The surface of the target that this antibody covers is a mix of strands, helix faces and connecting loops, with greasy leucines and isoleucines sitting among charged lysines, glutamates and an arginine. The target is excinuclease ABC subunit C from the Bacteroidota/Chlorobiota group, possibly just one domain of it; the full protein helps cut damaged DNA out of bacterial genomes. The binder is an antibody Fv, meaning paired heavy and light variable domains. Every structure and every better-or-worse call below was computed, not measured at the bench, so real binding is unknown.

Target sequence: MNYFTYIIQSESTEKLYIGQTNNIQNRLLQHNSDISLSTKNKGPWKILFVKGFESRTEAILPEKKLKAFKNKQRILRWIELNSP
Starting binder, heavy then light chain: VH: QVQLQQSDAELVKPGASVKISCKASGYTFSFNSMHWAKQKPEQGLEWIGYILAVVDEIKYNEKFKGKATLTADKSSSTAYMQLNSLTSEDSAVYFCKRYLFHHWGQGTTLTVSS VL: DIQMTQSPASLSVSVGETVTITCRASENINKWLAWYQQKQGKSPQLLVYAADILKDGVPSRFSGSGSGTQYSLKINSLQSEDFGSYYCQHSKSYRLTFGGGTRLEIK

Co-folded model of the target and the binder:
Amino acid sequence: MNYFTYIIQSESTEKLYIGQTNNIQNRLLQHNSDISLSTKNKGPWKILFVKGFESRTEAILPEKKLKAFKNKQRILRWIELNSP
Amino acid sequence: QVQLQQSDAELVKPGASVKISCKASGYTFSFNSMHWAKQKPEQGLEWIGYILAVVDEIKYNEKFKGKATLTADKSSSTAYMQLNSLTSEDSAVYFCKRYLFHHWGQGTTLTVSS
Amino acid sequence: DIQMTQSPASLSVSVGETVTITCRASENINKWLAWYQQKQGKSPQLLVYAADILKDGVPSRFSGSGSGTQYSLKINSLQSEDFGSYYCQHSKSYRLTFGGGTRLEIK
Repeated sequence: MNYFTYIIQSESTEKLYIGQTNNIQNRLLQHNSDISLSTKNKGPWKILFVKGFESRTEAILPEKKLKAFKNKQRILRWIELNSP
Repeated sequence: QVQLQQSDAELVKPGASVKISCKASGYTFSFNSMHWAKQKPEQGLEWIGYILAVVDEIKYNEKFKGKATLTADKSSSTAYMQLNSLTSEDSAVYFCKRYLFHHWGQGTTLTVSS
Repeated sequence: DIQMTQSPASLSVSVGETVTITCRASENINKWLAWYQQKQGKSPQLLVYAADILKDGVPSRFSGSGSGTQYSLKINSLQSEDFGSYYCQHSKSYRLTFGGGTRLEIK
């Protein structure tokens, strides 16, 4: 698995961040070190969901679907149904 | 499909140490924090701490600092909890659990006989 | 750490009655709260997550509610299989804590 779709949540602001990456460890460290503009000054972050895929195209589909929900409860129900 | 399989019950003497294991299957171990809880007979649940292997993060309930040591082996998808300097107060069932989806191990009974 | 205060500690009730168990958090947990049922000798089993979302397969007589610091689990028309222990747990952060539990016994 080389590509990942992930959902993290700020412990301080409660905001959800949905992303995809080919290096999940580095990406999580970047979010908590305030390097990423989209998550700067909002750490620490907790992981709600991570799923690996064989291609970037496969990882983008769930990312797009999750971003389209715009509803925390719907995202949490999706996580329950789609987590191994 | 998701399974958390804990090591067998232990009967030990006061002052000894024990290492309880929790083998995860059916999900990616390193991306999910593994939590531990203690439950004395006929009593409530008490959180001990967690390990998040992807970033080597370990945190403890202050009450268990020095009592418990959490480790993990990513290659075998196994979390471990070592309990030191055992007393009768450590006699309990110990559970591992996954953070969000509330999968629990079956529990490991520890009996410290005086 | 966030303290979870659960009440009552025990309850003796008859089949068919309605039961409400409450949890108070020491700070706002923004609906990051789960309810578990535990049978003697077994691991806890999830009933409700995110304060008010019923886990698939759990009977509809169970329901969760609440927000902020105040949360409840309600059991309508109690059945004989519902007795046991109940716990709340917050998951606002990785530093989890549990309510003290409620032992539900048949009168």

Numbering is sequential along each chain. In the starting model, light W32 lay across target Q9, L48, K72 and L76 and hydrogen-bonded to Q9 and E14. Light Y94 sat on target K46, and heavy Y99 hydrogen-bonded to the same lysine. Heavy V54 and V55 covered target Q25, L28 and L29, while heavy F101 reached I79, E80 and S83. Each design below replaced residues in the best sequence so far, which I'll call the parent sequence.

Per the model, light L54->Y + light Y94->D probably impairs recognition of the target, and by a large margin. The parent sequence stayed. Light L54, in CDR-L2, had no steady target contact to lose. Light Y94, in CDR-L3, packed against target K46 and used its side chain to hydrogen-bond to the backbone of I47. The model found no trustworthy docking for the variant, so its new contacts can't be read. My inference is that aspartate was too small to replace the tyrosine ring.

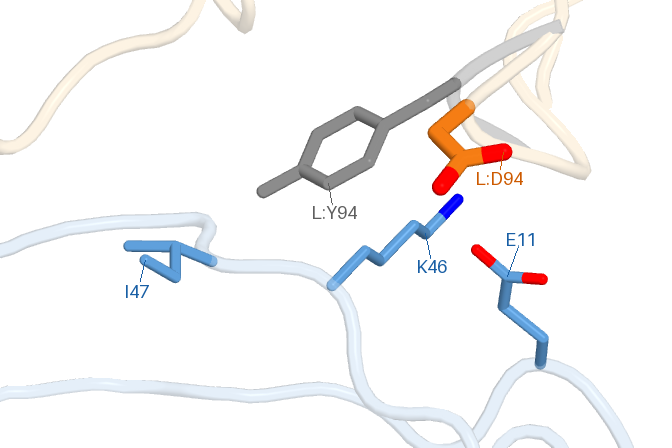
Close-up of light Y94->D laid onto the earlier design's pose, with the old side chain gray, the new one orange and target residues E11, K46 and I47 blue. Only one of the repeated predictions is pictured each time, with dashes for its possible hydrogen bonds; only those that persist from model to model count as bonds in the text.

Against the parent sequence, heavy Y99->V + light D52->N + light S93->W was predicted to leave a far poorer binder, so nothing was carried forward. Heavy Y99, in CDR-H3, had packed on target K46 and hydrogen-bonded to it. Light S93 touched target E11, and light D52 made only marginal contact with Q73. Again no reliable pose emerged. Valine's side chain cannot form a hydrogen bond, which may have cost the K46 contact, though the other two replacements could share the blame.

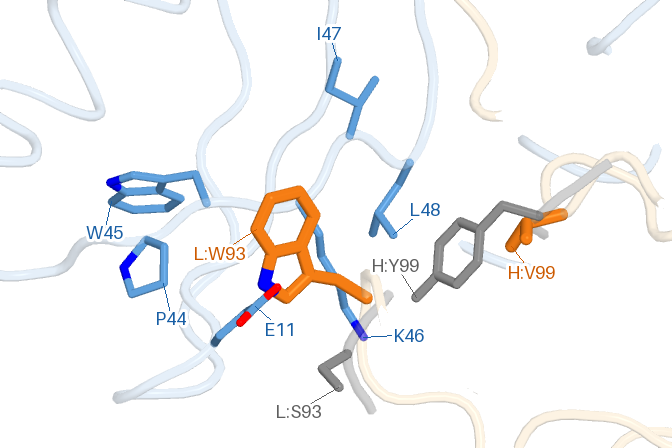
Close-up of light S93->W and heavy Y99->V laid onto the earlier design's pose, with target residues E11, P44, W45, K46, I47 and L48.

The variant with light W32->H + light K92->Q + light S93->E was predicted to engage the target much less strongly than the parent sequence did, and it was dropped. Light W32, in CDR-L1, was the broad contact described above. Light K92 hydrogen-bonded to target K46 through its own backbone, and light S93 packed on E11. The variant's placement was too uncertain to list contacts. Histidine offers less aromatic surface than tryptophan, a likely handicap at position 32.

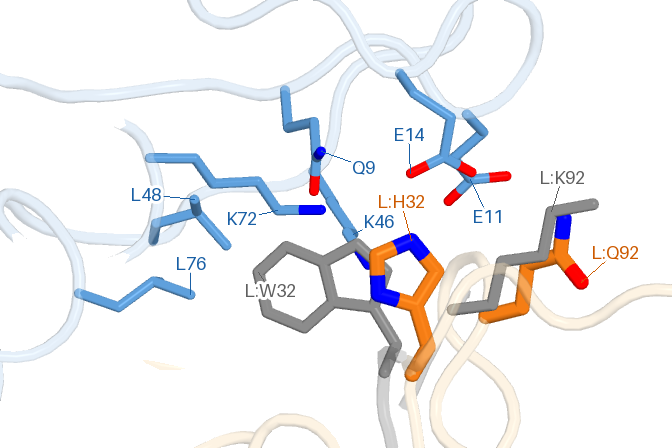
Close-up of light W32->H and light K92->Q laid onto the earlier design's pose, with target residues Q9, E11, E14, K46, L48, K72 and L76.

Consider heavy L52->Y + heavy H102->R + light Y94->F, which was predicted to improve binding and became the new parent sequence. Heavy L52, in CDR-H2, had packed on target I47; Y52 packed on L28 and K46, and its side chain hydrogen-bonded to the backbone of I47. Heavy H102, previously without a steady contact, became an arginine in a salt bridge with target E80. Light F94 gave up the tyrosine's hydrogen bond but spread over Q9, E11, W45 and K46, with its backbone hydrogen-bonding to E11. Opposite charges at R102 and E80 offer one plausible reason for the gain, but the three replacements weren't separated.

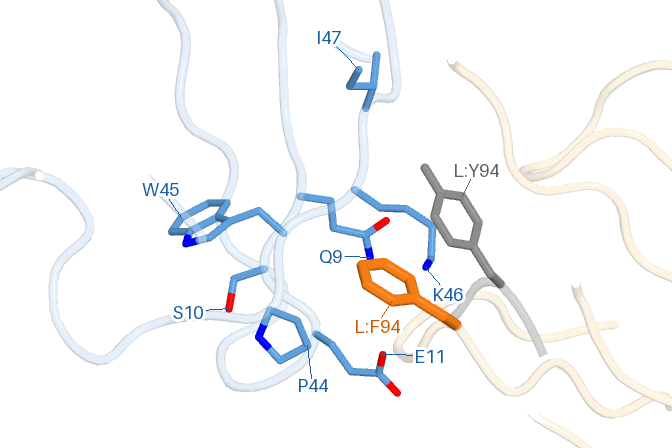
Close-up of light Y94->F with target residues Q9, S10, E11, P44, W45, K46 and I47.

Per the model, heavy V54->I + light N30->R + light I53->L probably enhances recognition of the target, and this design became the parent sequence. Heavy I54 kept its backbone hydrogen bond to target Q25 and added packing on L28. Light N30 had packed on and hydrogen-bonded to E14; R30 kept the packing and formed a salt bridge there, despite sitting near the like-charged K72. Light L53 touched Q73 and R77 just as isoleucine had. The extra charge pairing with E14 may have helped, though no variant tested it alone.

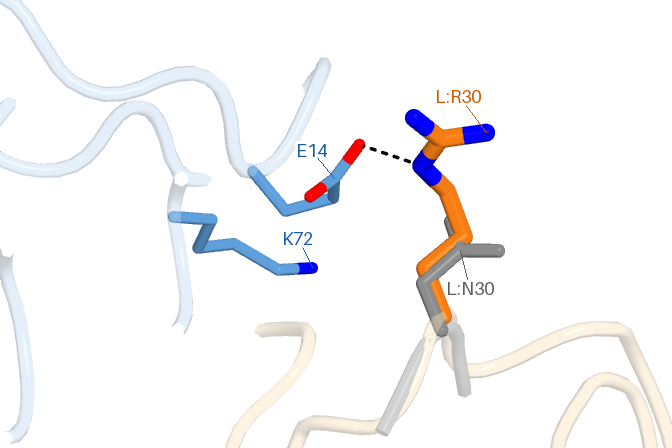
Close-up of light N30->R with target residues E14 and K72.

Against the parent sequence, heavy G26->K + light W32->D + light F94->S was predicted to leave a far poorer binder, and the parent stayed. Heavy G26 had only grazed target P84. Light W32 now covered Q9, E14, L16, L48, K72 and L76, while light F94 covered the stretch from Q9 to E11 plus P44 to K46. The variant gave no dependable pose. Swapping two broad aromatic side chains for small polar ones probably stripped away much of the light chain's packing.

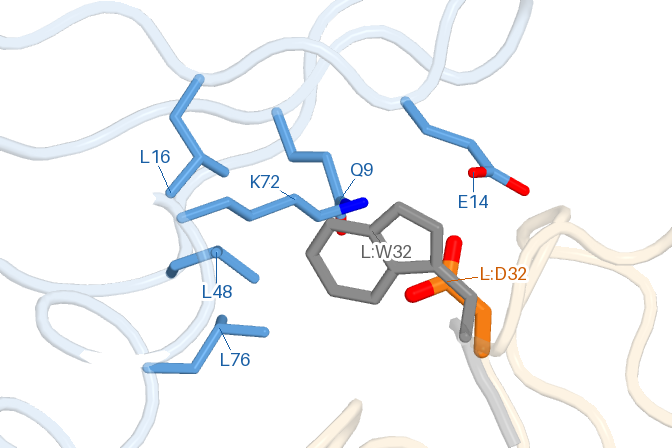
Close-up of light W32->D with target residues Q9, E14, L16, L48, K72 and L76.

The variant with light L53->R + light F94->L was predicted to engage the target far less strongly than the parent sequence did, so it went no further. Light L53, in CDR-L2, had packed on target Q73 and R77, and light F94 had kept its broad contact and its backbone hydrogen bond to E11. No credible docked arrangement came back. An arginine at position 53 would face the like-charged R77, a plausible problem; the change at 94 may have hurt too.

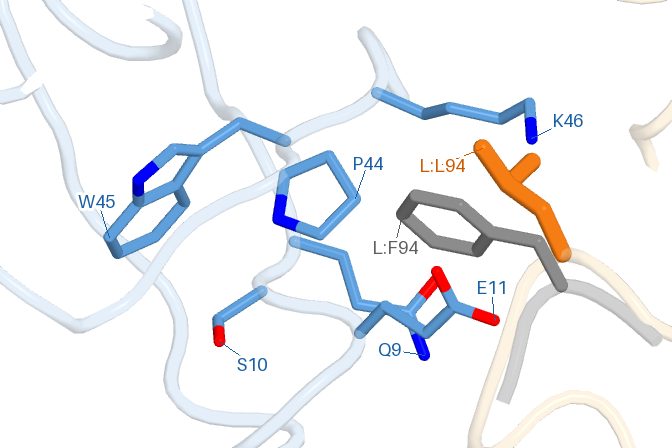
Close-up of light F94->L laid onto the earlier design's pose, with target residues Q9, S10, E11, P44, W45 and K46.

Consider heavy R102->N + light R30->D + light Y49->W, which was predicted to worsen binding severely; the parent sequence was kept. Heavy R102 had hydrogen-bonded to the backbone of target P84, and N102 held no steady contact. Light D30 still packed on E14, but the salt bridge was replaced by two like charges side by side, probably unfavorable. Light W49 actually gained packing on L76 and a hydrogen bond to E80 while leaving R77, so its own contacts don't explain the drop.

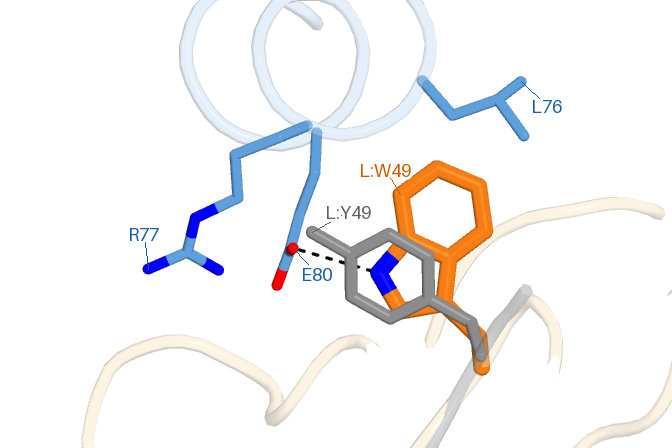
Close-up of light Y49->W with target residues L76, R77 and E80.

Per the model, heavy N32->H + light K92->R probably enhances recognition of the target, and it replaced the parent sequence. Heavy N32, in CDR-H1, lost its side-chain hydrogen bond to the backbone of target I47, and H32 made only fleeting contact around I47 to V50. Light K92 had packed on E14; R92 kept that and hydrogen-bonded to the backbone of E11 and S12. Arginine's larger polar head probably suited that loop. The salt bridge between light R30 and E14 disappeared, so the gain came with a cost.

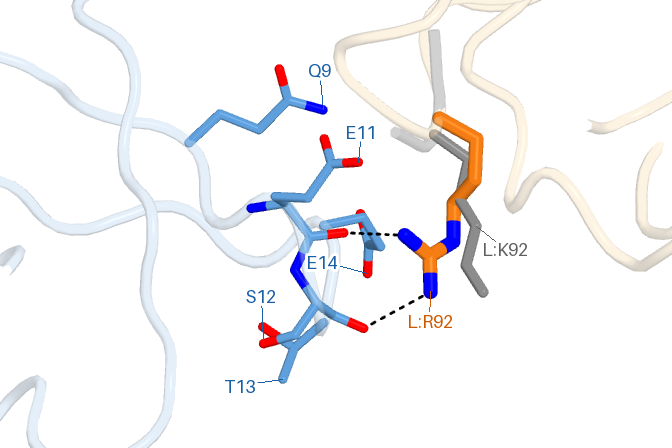
Close-up of light K92->R with target residues Q9, E11, S12, T13 and E14.

Against the parent sequence, light D52->H + light D56->F + light F94->Q was predicted to leave a poorer binder, and it was set aside. Light D52's hydrogen bond to target Q73 became packing alone. Light F56 gained packing on L81. Light Q94 kept the backbone hydrogen bond to E11 and added a side-chain one, but its packing shrank to E11 and K46. Losing the aromatic ring at 94 probably outweighed the extra hydrogen bond, though the D52 change could also have contributed.

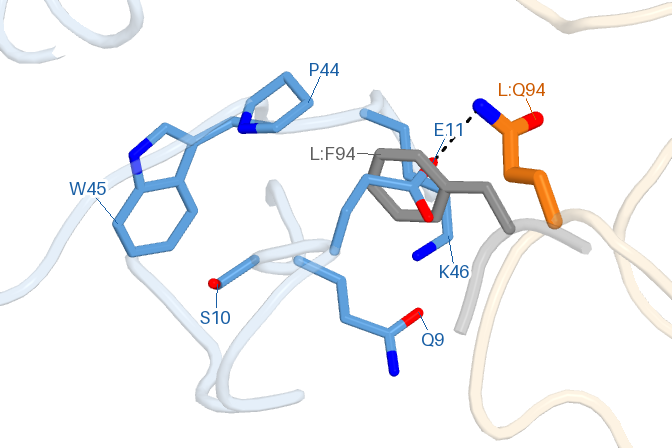
Close-up of light F94->Q with target residues Q9, S10, E11, P44, W45 and K46.

The variant with heavy Y52->N + light L53->A + light R92->W was predicted to engage the target far less strongly than the parent sequence did, and it was not kept. Heavy N52 lost the tyrosine's packing on target L28 and K46 and its hydrogen bond to the I47 backbone. Light A53 only skimmed R77. Light W92 swapped the E11 and S12 hydrogen bonds for others to Q9 and E14, plus packing on K72. The two smaller side chains probably left contacts unfilled, but the whole pose shifted, which blurs any blame.

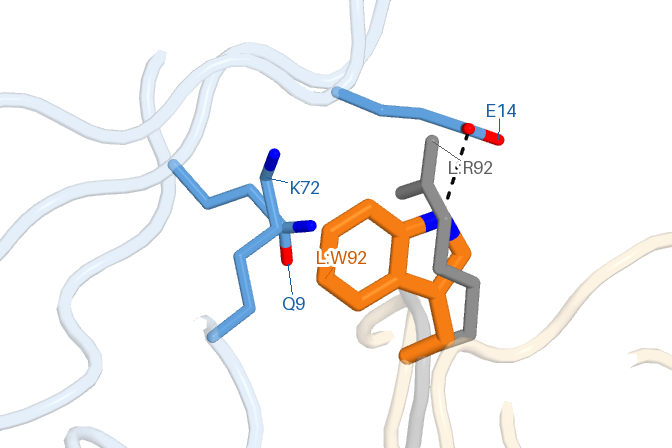
Close-up of light R92->W, with the old binder laid onto the new pose and target residues Q9, E14 and K72.

Consider heavy R102->D + light R30->S, which was predicted to worsen binding, though not drastically; the parent sequence stayed. Heavy R102 had paired with target E80 and hydrogen-bonded to the backbone of S83 and P84, and D102 made no steady contact. Light S30 kept both the packing on E14 and the backbone hydrogen bond to K72. The contacts therefore point toward position 102, where an acid could not pair with E80, but that remains an inference.

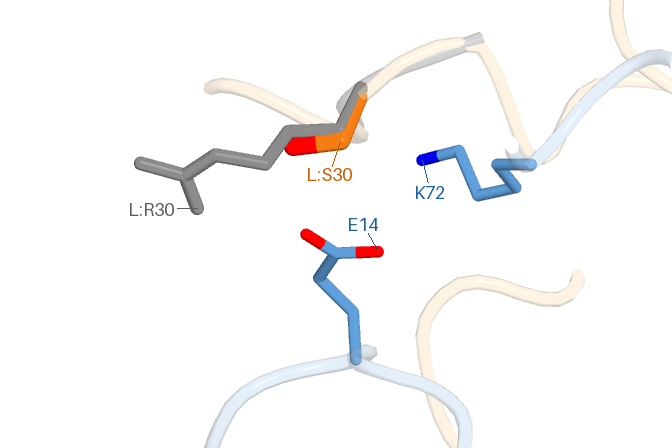
Close-up of light R30->S with target residues E14 and K72.

Per the model, heavy S33->Y + light Y49->H + light R92->L probably impairs recognition of the target, and strongly, so the parent sequence held. Heavy S33 had packed on and hydrogen-bonded to target K46, light Y49 had packed on R77 and E80, and light R92 had held the E11 and S12 backbone. The variant's pose was not reliable enough to interpret. Leucine's side chain cannot hydrogen-bond, so that loop contact was probably lost.

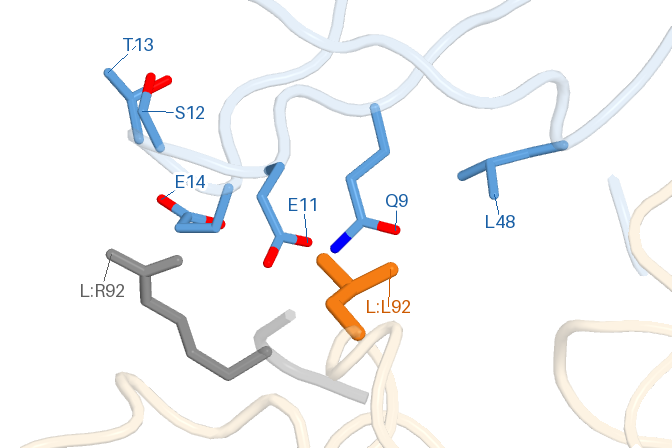
Close-up of light R92->L laid onto the earlier design's pose, with target residues Q9, E11, S12, T13, E14 and L48.

Against the parent sequence, heavy Y99->W + light F94->E was predicted to leave a much poorer binder and was discarded. Heavy W99 still packed on target Q9, K46 and L48, but the tyrosine's hydrogen bond to Q9 was gone. Light E94 kept its backbone hydrogen bond to E11, while its packing narrowed to K46 alone. Glutamate has no ring to cover the rest of that patch, a likely part of the loss.

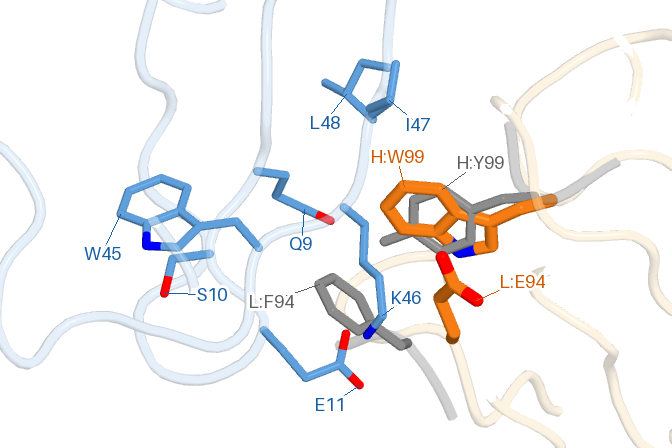
Close-up of light F94->E and heavy Y99->W with target residues Q9, S10, E11, W45, K46, I47 and L48.

The variant with heavy H32->Y + heavy I54->P + light L53->F was predicted to engage the target far less strongly than the parent sequence did, and it was rejected. Heavy Y32 gained packing on target F49 and a side-chain hydrogen bond to the V50 backbone. Light F53 kept leucine's contacts with Q73 and R77. Heavy P54, however, lost everything I54 had made with Q25 and L28. Proline limits backbone hydrogen bonding, which probably explains part of this.

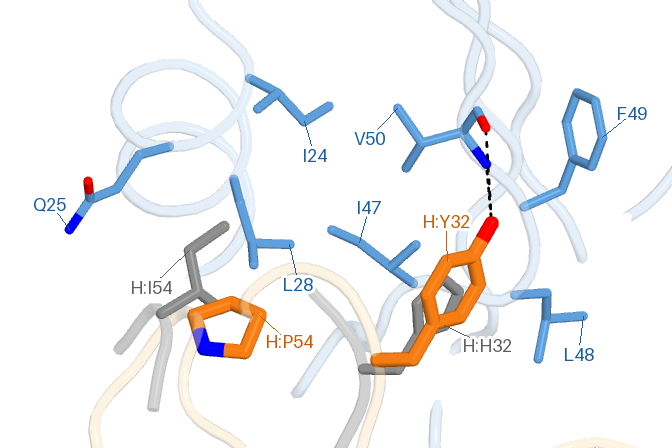
Close-up of heavy H32->Y and heavy I54->P with target residues I24, Q25, L28, I47, L48, F49 and V50.

Consider heavy H103->I + light W32->F + light F94->E, which was predicted to worsen binding badly; the parent sequence stood. Heavy H103 had hydrogen-bonded to the backbone of target P84, and light W32 had combined wide packing with a hydrogen bond to E14. No firm pose was available for the variant. Phenylalanine is aromatic but smaller and cannot make tryptophan's side-chain hydrogen bond, a likely weakness, though the other two changes confound it.

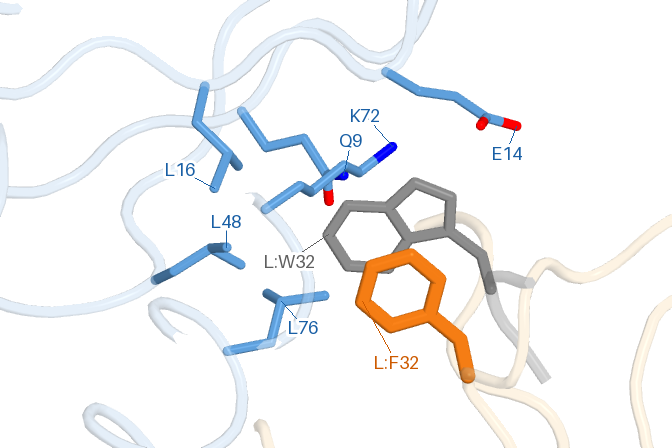
Close-up of light W32->F with target residues Q9, E14, L16, L48, K72 and L76.

The overall best was therefore the design that added heavy N32->H + light K92->R, predicted to be far better than the starting binder.

Final binder, heavy then light chain: VH: QVQLQQSDAELVKPGASVKISCKASGYTFSFHSMHWAKQKPEQGLEWIGYIYAIVDEIKYNEKFKGKATLTADKSSSTAYMQLNSLTSEDSAVYFCKRYLFRHWGQGTTLTVSS VL: DIQMTQSPASLSVSVGETVTITCRASENIRKWLAWYQQKQGKSPQLLVYAADLLKDGVPSRFSGSGSGTQYSLKINSLQSEDFGSYYCQHSRSFRLTFGGGTRLEIK

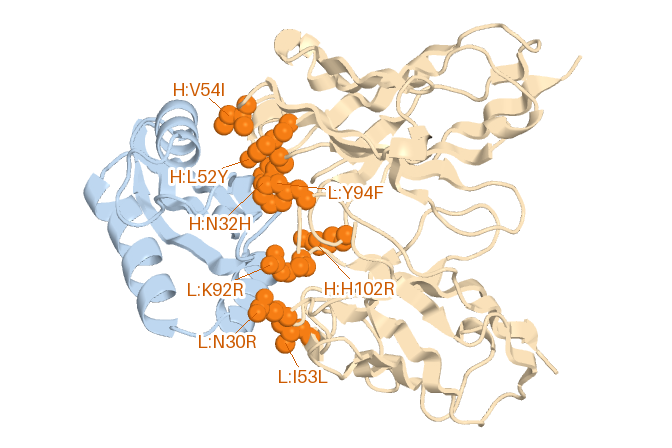
The whole final complex, with the target pale blue, the binder pale orange and the side chains that differ from the start shown as orange spheres.

As for what this target wants, the predictions favor large aromatics at the center of the light chain. W32 bridged Q9, E14, L48, K72 and L76, and every design replacing it with histidine, aspartate or phenylalanine fell. At light 94, phenylalanine came in with a gain, while every design with aspartate, serine, leucine, glutamine or glutamate there did worse. On the heavy chain, keep Y99 for Q9 and K46, and Y52 for L28, K46 and the I47 backbone.

Around that core, the predictions favor arginine at heavy 102, facing E80 and the S83 and P84 backbone, and arginine at light 92, reaching the E11 and S12 backbone. Light R30 is less certain, because its salt bridge with E14 didn't last and serine kept the remaining contacts. Heavy 54 favored a branched, greasy residue such as isoleucine over Q25 and L28, and light 53 favored leucine beside Q73 and R77. Avoid acids near E14 or E80, proline at heavy 54, and small or polar stand-ins for the light-chain aromatics. Replacements always came in groups, so treat each of these as a well-supported hunch about one position, not an isolated result.